# Substitutions in a nanobody against a Paenibacillus carrier domain-containing protein

The target is a carrier domain-containing protein from Paenibacillus.

Target sequence: MTNSTDQALFQTVREAVVTVMKRNVELNENTKLSDEGLDSITTVRLLVQLEKKLSIQFREEDLTLDNFVTISSIMAMLGKYGVTA

Starting nanobody, numbered sequentially like the target: QVKLQQSGGGLVQPGGSLRLSCAASESFFSLNVFGWYRQAPGNQRELVATIFPNGTKIYADSVKGRFTISRDNAKNTVYLQMNNLEPGDTAVYYCNLIDLANLDSDEDYWGQGTQVTVSS

The two are predicted to dock like this:
Amino acid sequence: MTNSTDQALFQTVREAVVTVMKRNVELNENTKLSDEGLDSITTVRLLVQLEKKLSIQFREEDLTLDNFVTISSIMAMLGKYGVTA
Amino acid sequence: QVKLQQSGGGLVQPGGSLRLSCAASESFFSLNVFGWYRQAPGNQRELVATIFPNGTKIYADSVKGRFTISRDNAKNTVYLQMNNLEPGDTAVYYCNLIDLANLDSDEDYWGQGTQVTVSS
């Protein structure tokens, strides 16, 4: 995470994760989200939050749990959509 | 204000079929994400299927090819067609609605649940 665009996207994704987790947790880009309580219900809510915050529509091929292991993996998936923050 | 009315469910033999329905009490211009979840005794509630407003669908691996989620936006209703039922599908099934207009409200809209029992 080395530029202001990546930092802004990180904060946007982090805020979405905190919102669906409904608690203040310290998250970095490598935190395993399932260890912090992200499950199938909260993952669906996270997808929806990200679509709204970023004004995108996820393609079915990207809707896999592997893309939601960490904030870093979410950001990598979002790169396919041209999202910068 | 939103209420989800579930119908369907019951007892079936292995290999049988059931169709679950869930109607929301208020119309939301296709801005809803519907889902079906299930909970067996001693387990956490797990995703079965989700359908987005644009028709995009997510299925749990355990039900792919056997279950089909669909929606009728004019009736604000979601359906789950369950084919080739197995004893492992026995659970209480819940429908869920996420209102895209109120994502930050923390309100989750859940149906009351319906029992599906697969037993010979």
């Amino acid at each position: 995470m080395t530029n202001s665009t990546d930092q802004a996207l990180f904060q946007t994704v982090r805020e979405a994760v905190v919102t669906v987790m409904k608690r203040n947790v310290e998250l970095n880009e490598n935190t395993k989200l399932s260890d912090e309580g992200l499950d199938s219900i909260t993952t669906v809510r996270l997808l929806v939050q990200l679509e709204k915050k970023l004004s995108i529509q996820f393609r079915e091929e990207d809707l896999t749990l592997d893309n939601f292991v960490t904030i870093s993996s979410i950001m990598a998936m979002l790169g396919k959509y041209g999202v910068t923050a | 204000q939103v209420k989800l009315q579930q119908s369907g469910g019951g007892l079936v033999q292995p290999g049988g079929s059931l169709r679950l329905s869930c109607a929301a009490s208020e119309s939301f211009f296709s801005l809803n994400v519907f889902g079906w979840y299930r909970q067996a005794p001693g387990n956490q509630r797990e995703l079965v299927a989700t359908i987005f407003p644009n028709g995009t669908k997510i299925y749990a691996d355990s039900v792919k090819g056997r279950f089909t989620i669909s929606r009728d936006n004019a009736k604000n209703t979601v359906y789950l067609q369950m084919n080739n039922l197995e004893p492992g599908d026995t659970a209480v099934y819940y429908c869920n609605l996420i209102d895209l207009a109120n994502l930050d409200s923390d309100e989750d809209y859940w149906g009351q649940g319906t029992q599906v029992t697969v037993s010979s």

All structures here come from a model, and the effects on binding are predicted from them rather than measured.

## Step 1: Asp106→Arg/Asp108→Asn

Asp106→Arg/Asp108→Asn in the nanobody's CDR3 is disfavored by the calculation. In the parent, the best design so far, Asp106 lies against target Lys22 and Asp108 forms a salt bridge with target Arg45. The variant cannot be placed reliably, but trading negative charge for positive beside these basic residues plausibly costs attraction.

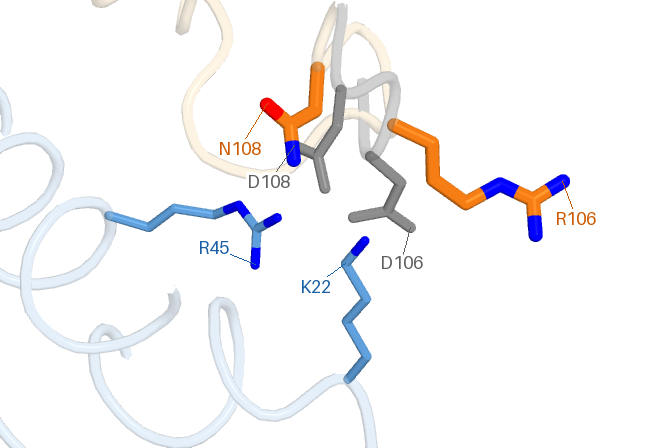
Asp106→Arg/Asp108→Asn overlaid on the parent's pose near Lys22 and Arg45, with old side chains gray, new ones orange and target residues blue. Throughout, dashed lines are the polar contacts of just the one model drawn; a bond that most other predictions lack is treated as absent in the text.

## Step 2: Asn54→Tyr/Asp104→Asn/Asp106→Ser

The calculation is indifferent to Asn54→Tyr/Asp104→Asn/Asp106→Ser, so the parent stays. In CDR2, Tyr54 exchanges a hydrogen bond to target Gln57 for packing. Asn104 loses a faint contact with target Gln49, while Ser106 meets target Lys22 through a backbone hydrogen bond. These small trades may cancel.

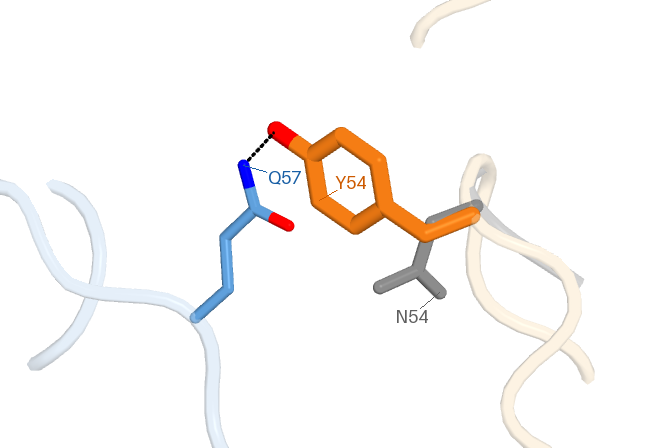
Asn54→Tyr beside target Gln57.

## Step 3: Asn54→Thr/Leu100→Val

Asn54→Thr/Leu100→Val is favored by the calculation and becomes the parent. Thr54 rests against target Gln57 instead of hydrogen bonding to it. Val100 keeps the hydrophobic contact with target Val48 and adds a backbone hydrogen bond to target Lys52.

Binder Phe52 also reaches target Leu63, although binder Leu103 loses its backbone bond to target Gln49 and Asp106 loosens from target Lys22. The compact side chains may let the loops settle better, but neither can be credited alone.

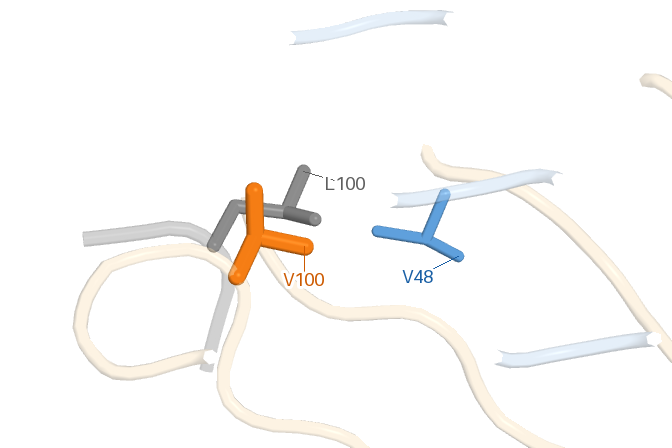
Leu100→Val beside target Val48.

## Step 4: Thr54→Arg/Ile98→Val/Leu103→Arg

The calculation disfavors Thr54→Arg/Ile98→Val/Leu103→Arg, and the parent is kept. Arg54 still touches target Gln57, but position 98 shifts from target Val44 and Arg45 to Val48. Where Leu103 covered target Val48, Gln49 and Lys52, arginine only grazes the latter two. Lost nonpolar packing and a positive charge near lysine could both contribute.

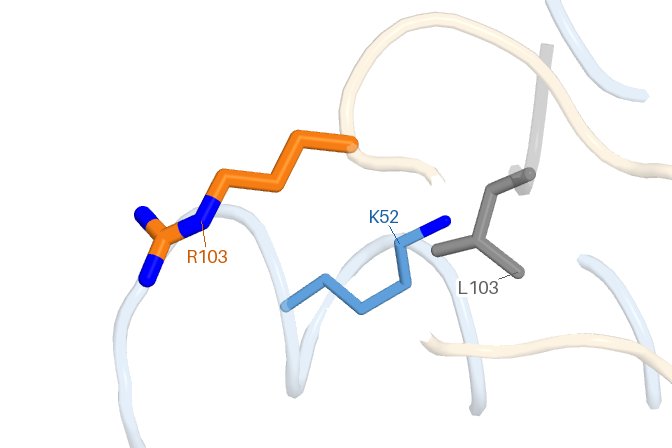
Leu103→Arg near target Lys52, with the parent overlaid on the new pose.

## Step 5: Phe52→Thr/Ile98→Leu/Leu103→Glu

Phe52→Thr/Ile98→Leu/Leu103→Glu is disfavored and set aside. Phe52 spanned target Leu47, Glu51 and Leu63, whereas threonine only brushes Leu47. Leu98 adds target Ile41 to its neighbors, but Glu103 retains just a marginal contact with target Lys52. Binder Val33 and Leu47 also lose their contacts, and new CDR3 backbone bonds to target Arg45 apparently do not compensate.

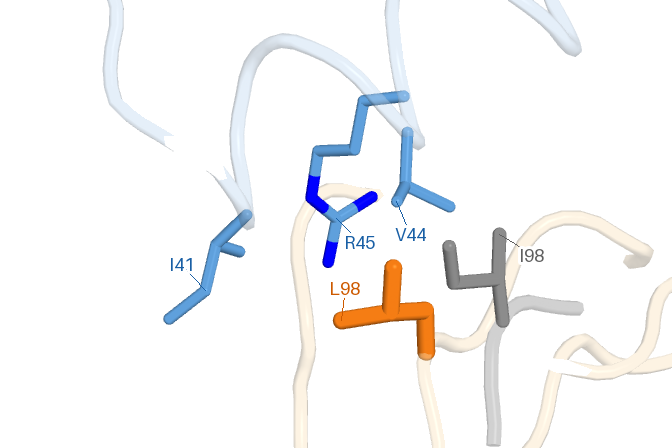
Ile98→Leu among target Ile41, Val44 and Arg45.

## Step 6: Phe52→Thr

On its own, Phe52→Thr is disfavored by the calculation, leaving the parent in place. Threonine makes no lasting target contact, and binder Ile98 lets go of target Arg45. In this setting, the small side chain seems unable to fill the space the ring occupied against target Leu47, Glu51 and Leu63.

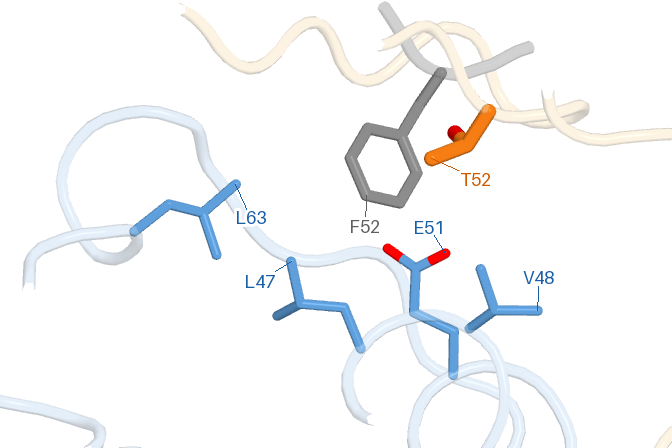
Phe52→Thr with target Leu47, Val48, Glu51 and Leu63.

## Step 7: Val33→Thr/Thr54→Ser/Asp106→Phe

Val33→Thr/Thr54→Ser/Asp106→Phe is neither favored nor disfavored, and is not adopted. Thr33 in CDR1 and Ser54 preserve the contacts with target Val48 and Gln57, respectively. Phe106 spreads across target Thr19, Val20, Lys22, Arg45 and Gln49, where aspartate only skimmed Lys22. However, binder Leu103 leaves target Val48 and Gln49, and Phe52 leaves target Leu63, which may offset the gain.

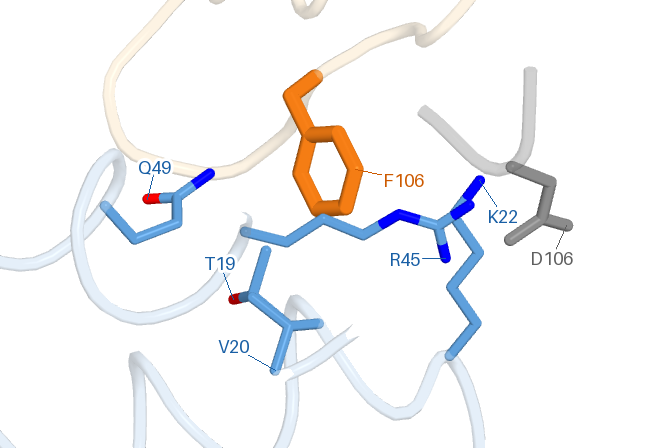
Asp106→Phe near target Thr19, Val20, Lys22, Arg45 and Gln49, with the parent overlaid on the new pose.

## Step 8: Phe52→Tyr/Ser105→Trp/Asp106→Asn

The parent is favored over Phe52→Tyr/Ser105→Trp/Asp106→Asn and remains in use. Tyr52 hydrogen bonds to target Glu51 but gives up target Leu47 and Leu63, perhaps because its hydroxyl draws the ring toward the acid. Trp105 and Asn106 lose the light contacts their predecessors made around target Lys22 and Arg45.

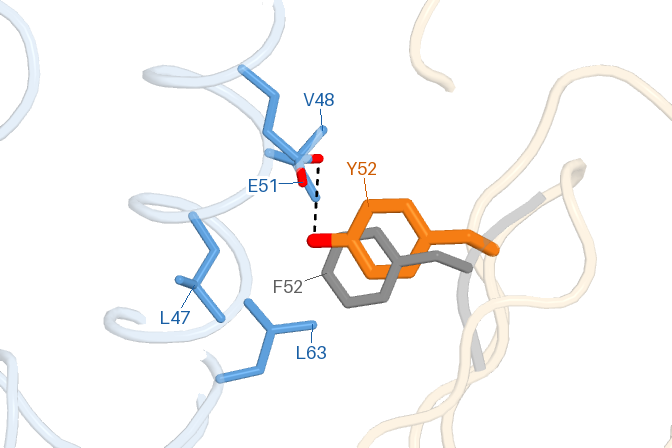
Phe52→Tyr with target Leu47, Val48, Glu51 and Leu63.

## Step 9: Phe52→Thr/Ile98→Leu

Phe52→Thr/Ile98→Leu is disfavored by the calculation and dropped. With no dependable model of the complex, the fate of Phe52's contacts and of Ile98's with target Val44 and Arg45 is unknown. Leu98 evidently does not rescue Thr52.

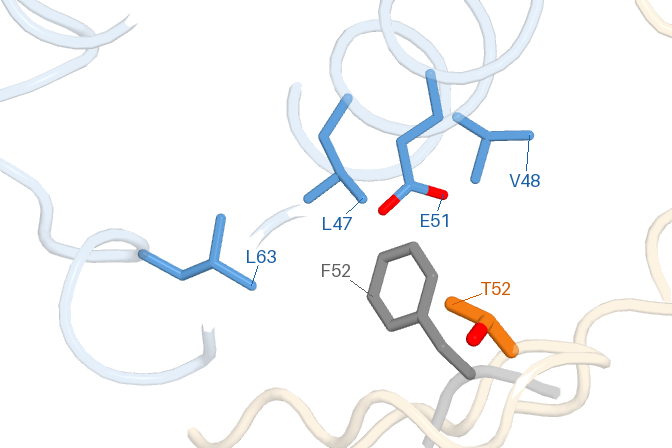
Phe52→Thr with target Leu47, Val48, Glu51 and Leu63.

## Step 10: Phe52→Leu/Leu103→Asp

The calculation disfavors Phe52→Leu/Leu103→Asp, so the parent stands. Leu52 sits only loosely near target Val44, Leu47, Val48 and Glu51. Asp103 forms a salt bridge with target Lys52 but abandons Val48 and Gln49, and the binder's own Leu47 detaches from target Ser40 and Val44. An exposed ion pair may be poor compensation for this much packing.

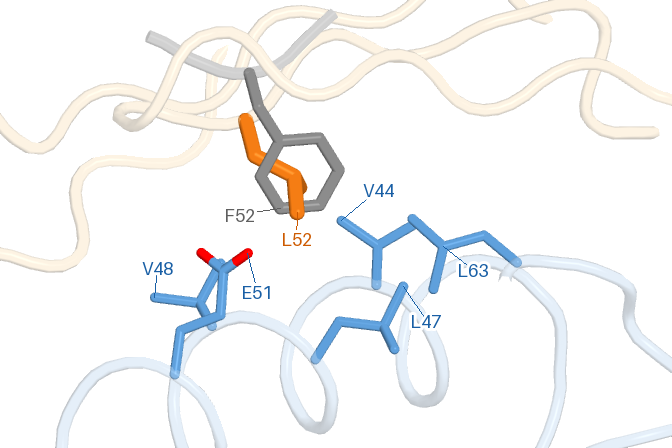
Phe52→Leu with target Val44, Leu47, Val48, Glu51 and Leu63.

## Step 11: Ile58→Leu

Ile58→Leu in CDR2 is favored by the calculation and carried forward. Both residues lie against target Leu63, so the contacts do not explain the gain. Leucine branches farther from the backbone and may fit this nonpolar spot more comfortably.

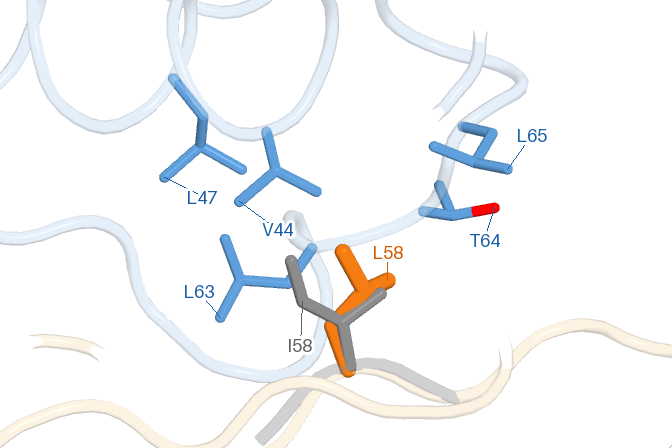
Ile58→Leu with target Val44, Leu47, Leu63, Thr64 and Leu65.

## Step 12: Phe52→Gly/Ile98→Thr

Phe52→Gly/Ile98→Thr is strongly disfavored and discarded. In the current parent, Phe52 touches target Leu63, and Ile98 touches target Arg45 and Val48. The variant's placement is uncertain, but removing a ring while making position 98 smaller and more polar probably strips hydrophobic contact from both loops.

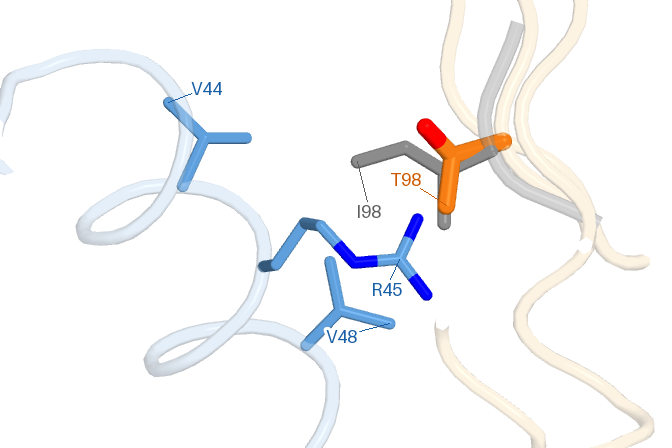
Ile98→Thr overlaid on the parent's pose near target Val44, Arg45 and Val48.

## Step 13: Lys57→Ile/Leu58→Ile/Ala101→Trp

The calculation strongly disfavors Lys57→Ile/Leu58→Ile/Ala101→Trp, and the parent is retained. No trustworthy pose emerges. The variant undoes the favored Leu58, removes a lysine lying loosely by target Glu60, and puts a bulky ring where alanine just reached target Lys52. Any of these could contribute.

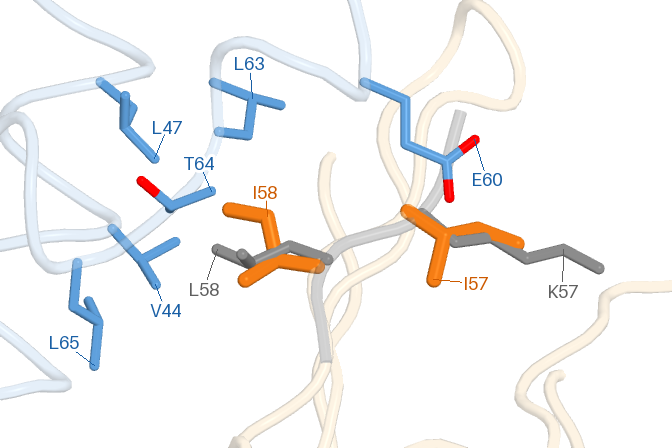
Leu58→Ile and Lys57→Ile with target Val44, Leu47, Glu60, Leu63, Thr64 and Leu65.

## Step 14: Phe52→Thr/Leu103→Pro/Asp104→Tyr

Phe52→Thr/Leu103→Pro/Asp104→Tyr is favored by the calculation and gives the new parent. Pro103 relinquishes leucine's contacts with target Arg45, Val48, Gln49 and Lys52 for a backbone hydrogen bond to target Lys22. Tyr104 also makes a backbone bond to Lys22 and leans on target Thr19, which aspartate hardly reached.

Thr52 now meets target Val48 instead of Leu63. Binder Val33 and Thr50 settle against target Val44, while framework contacts from binder Arg45 and Leu47 to target Ile41 and Ser40 disappear. The interface appears to have shifted, perhaps as proline reshapes CDR3. This could explain why Thr52, disfavored alone in an earlier parent, is accommodated here.

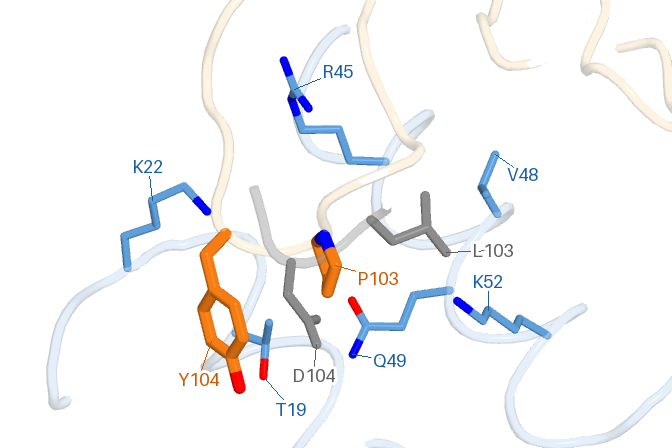
Leu103→Pro/Asp104→Tyr with target Thr19, Lys22, Arg45, Val48, Gln49 and Lys52.

## Step 15: Leu58→Ile/Tyr104→Phe

Leu58→Ile/Tyr104→Phe is heavily disfavored, so the parent stays. Phe104 keeps tyrosine's contacts with target Thr19 and Lys22. Ile58 still touches target Leu63 but swaps Thr64 for Leu47, and the binder's Leu47 and Thr56 lose their packing with target Leu65 and Glu51. Together with step 11, this casts suspicion on Ile58, though the missing hydroxyl at 104 may also matter.

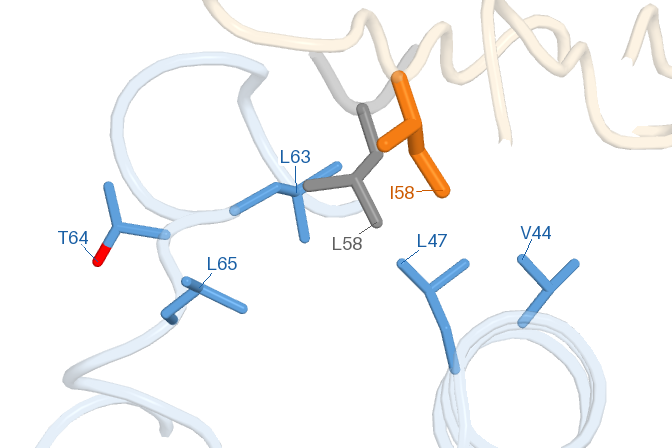
Leu58→Ile with target Val44, Leu47, Leu63, Thr64 and Leu65.

## Step 16: Phe34→Met/Glu107→Asp

The calculation favors Phe34→Met/Glu107→Asp, and both substitutions are kept. Neither residue at CDR1 position 34 holds a target contact. Asp107 preserves glutamate's backbone hydrogen bond to target Arg45, and binder Asp106 gains one too. The shorter acid may help CDR3 gather around the arginine, although an indirect effect of Met34 is possible.

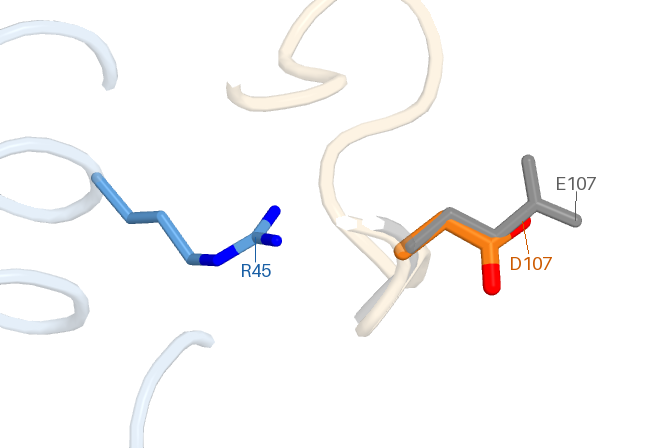
Glu107→Asp beside target Arg45.

## The resulting design

The best design comes from step 16 and is strongly favored over the starting nanobody, with moderate confidence in its predicted interface. It carries Phe34→Met/Phe52→Thr/Asn54→Thr/Ile58→Leu/Leu100→Val/Leu103→Pro/Asp104→Tyr/Glu107→Asp.

Final sequence: QVKLQQSGGGLVQPGGSLRLSCAASESFFSLNVMGWYRQAPGNQRELVATITPTGTKLYADSVKGRFTISRDNAKNTVYLQMNNLEPGDTAVYYCNLIDVANPYSDDDYWGQGTQVTVSS

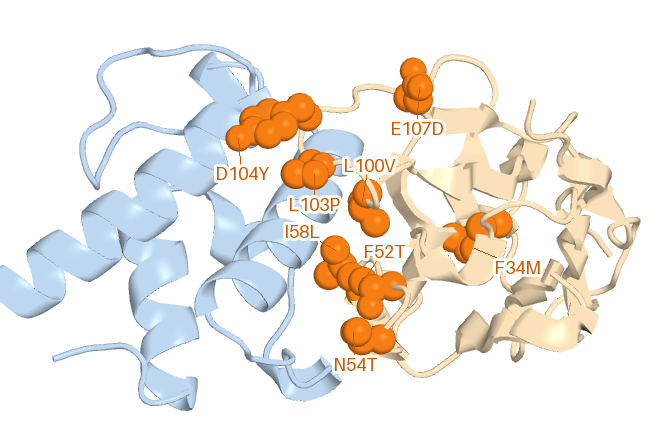
The final complex, with the target pale blue, the binder pale orange and side chains that differ from the start as orange spheres.

## What this target wants from a binder

The predictions favor nonpolar cover for the target's helical Ile41, Val44 and Val48, supplied by binder Val33, Tyr37, Ile98, Val100 and Trp110, together with Thr50 and Thr52. Against target Leu63, they prefer leucine to isoleucine at binder position 58, the only gain traced to a single substitution. Small polar residues at binder positions 54 and 56 suit target Gln57 and Glu51.

On the target's basic side, the favored CDR3 is acidic and makes backbone hydrogen bonds to Arg45 through Asp99, Ser105, Asp106 and Asp107. Pro103 and Tyr104 accompany its approach to target Thr19 and Lys22.

The calculations argue against reversing that loop's charge, placing a charged residue at 103 or replacing Ile98, although each was tested only alongside other substitutions. Position 52 depends on context: the predictions favor phenylalanine while Leu103 is present, and accept threonine in the company of Pro103 and Tyr104.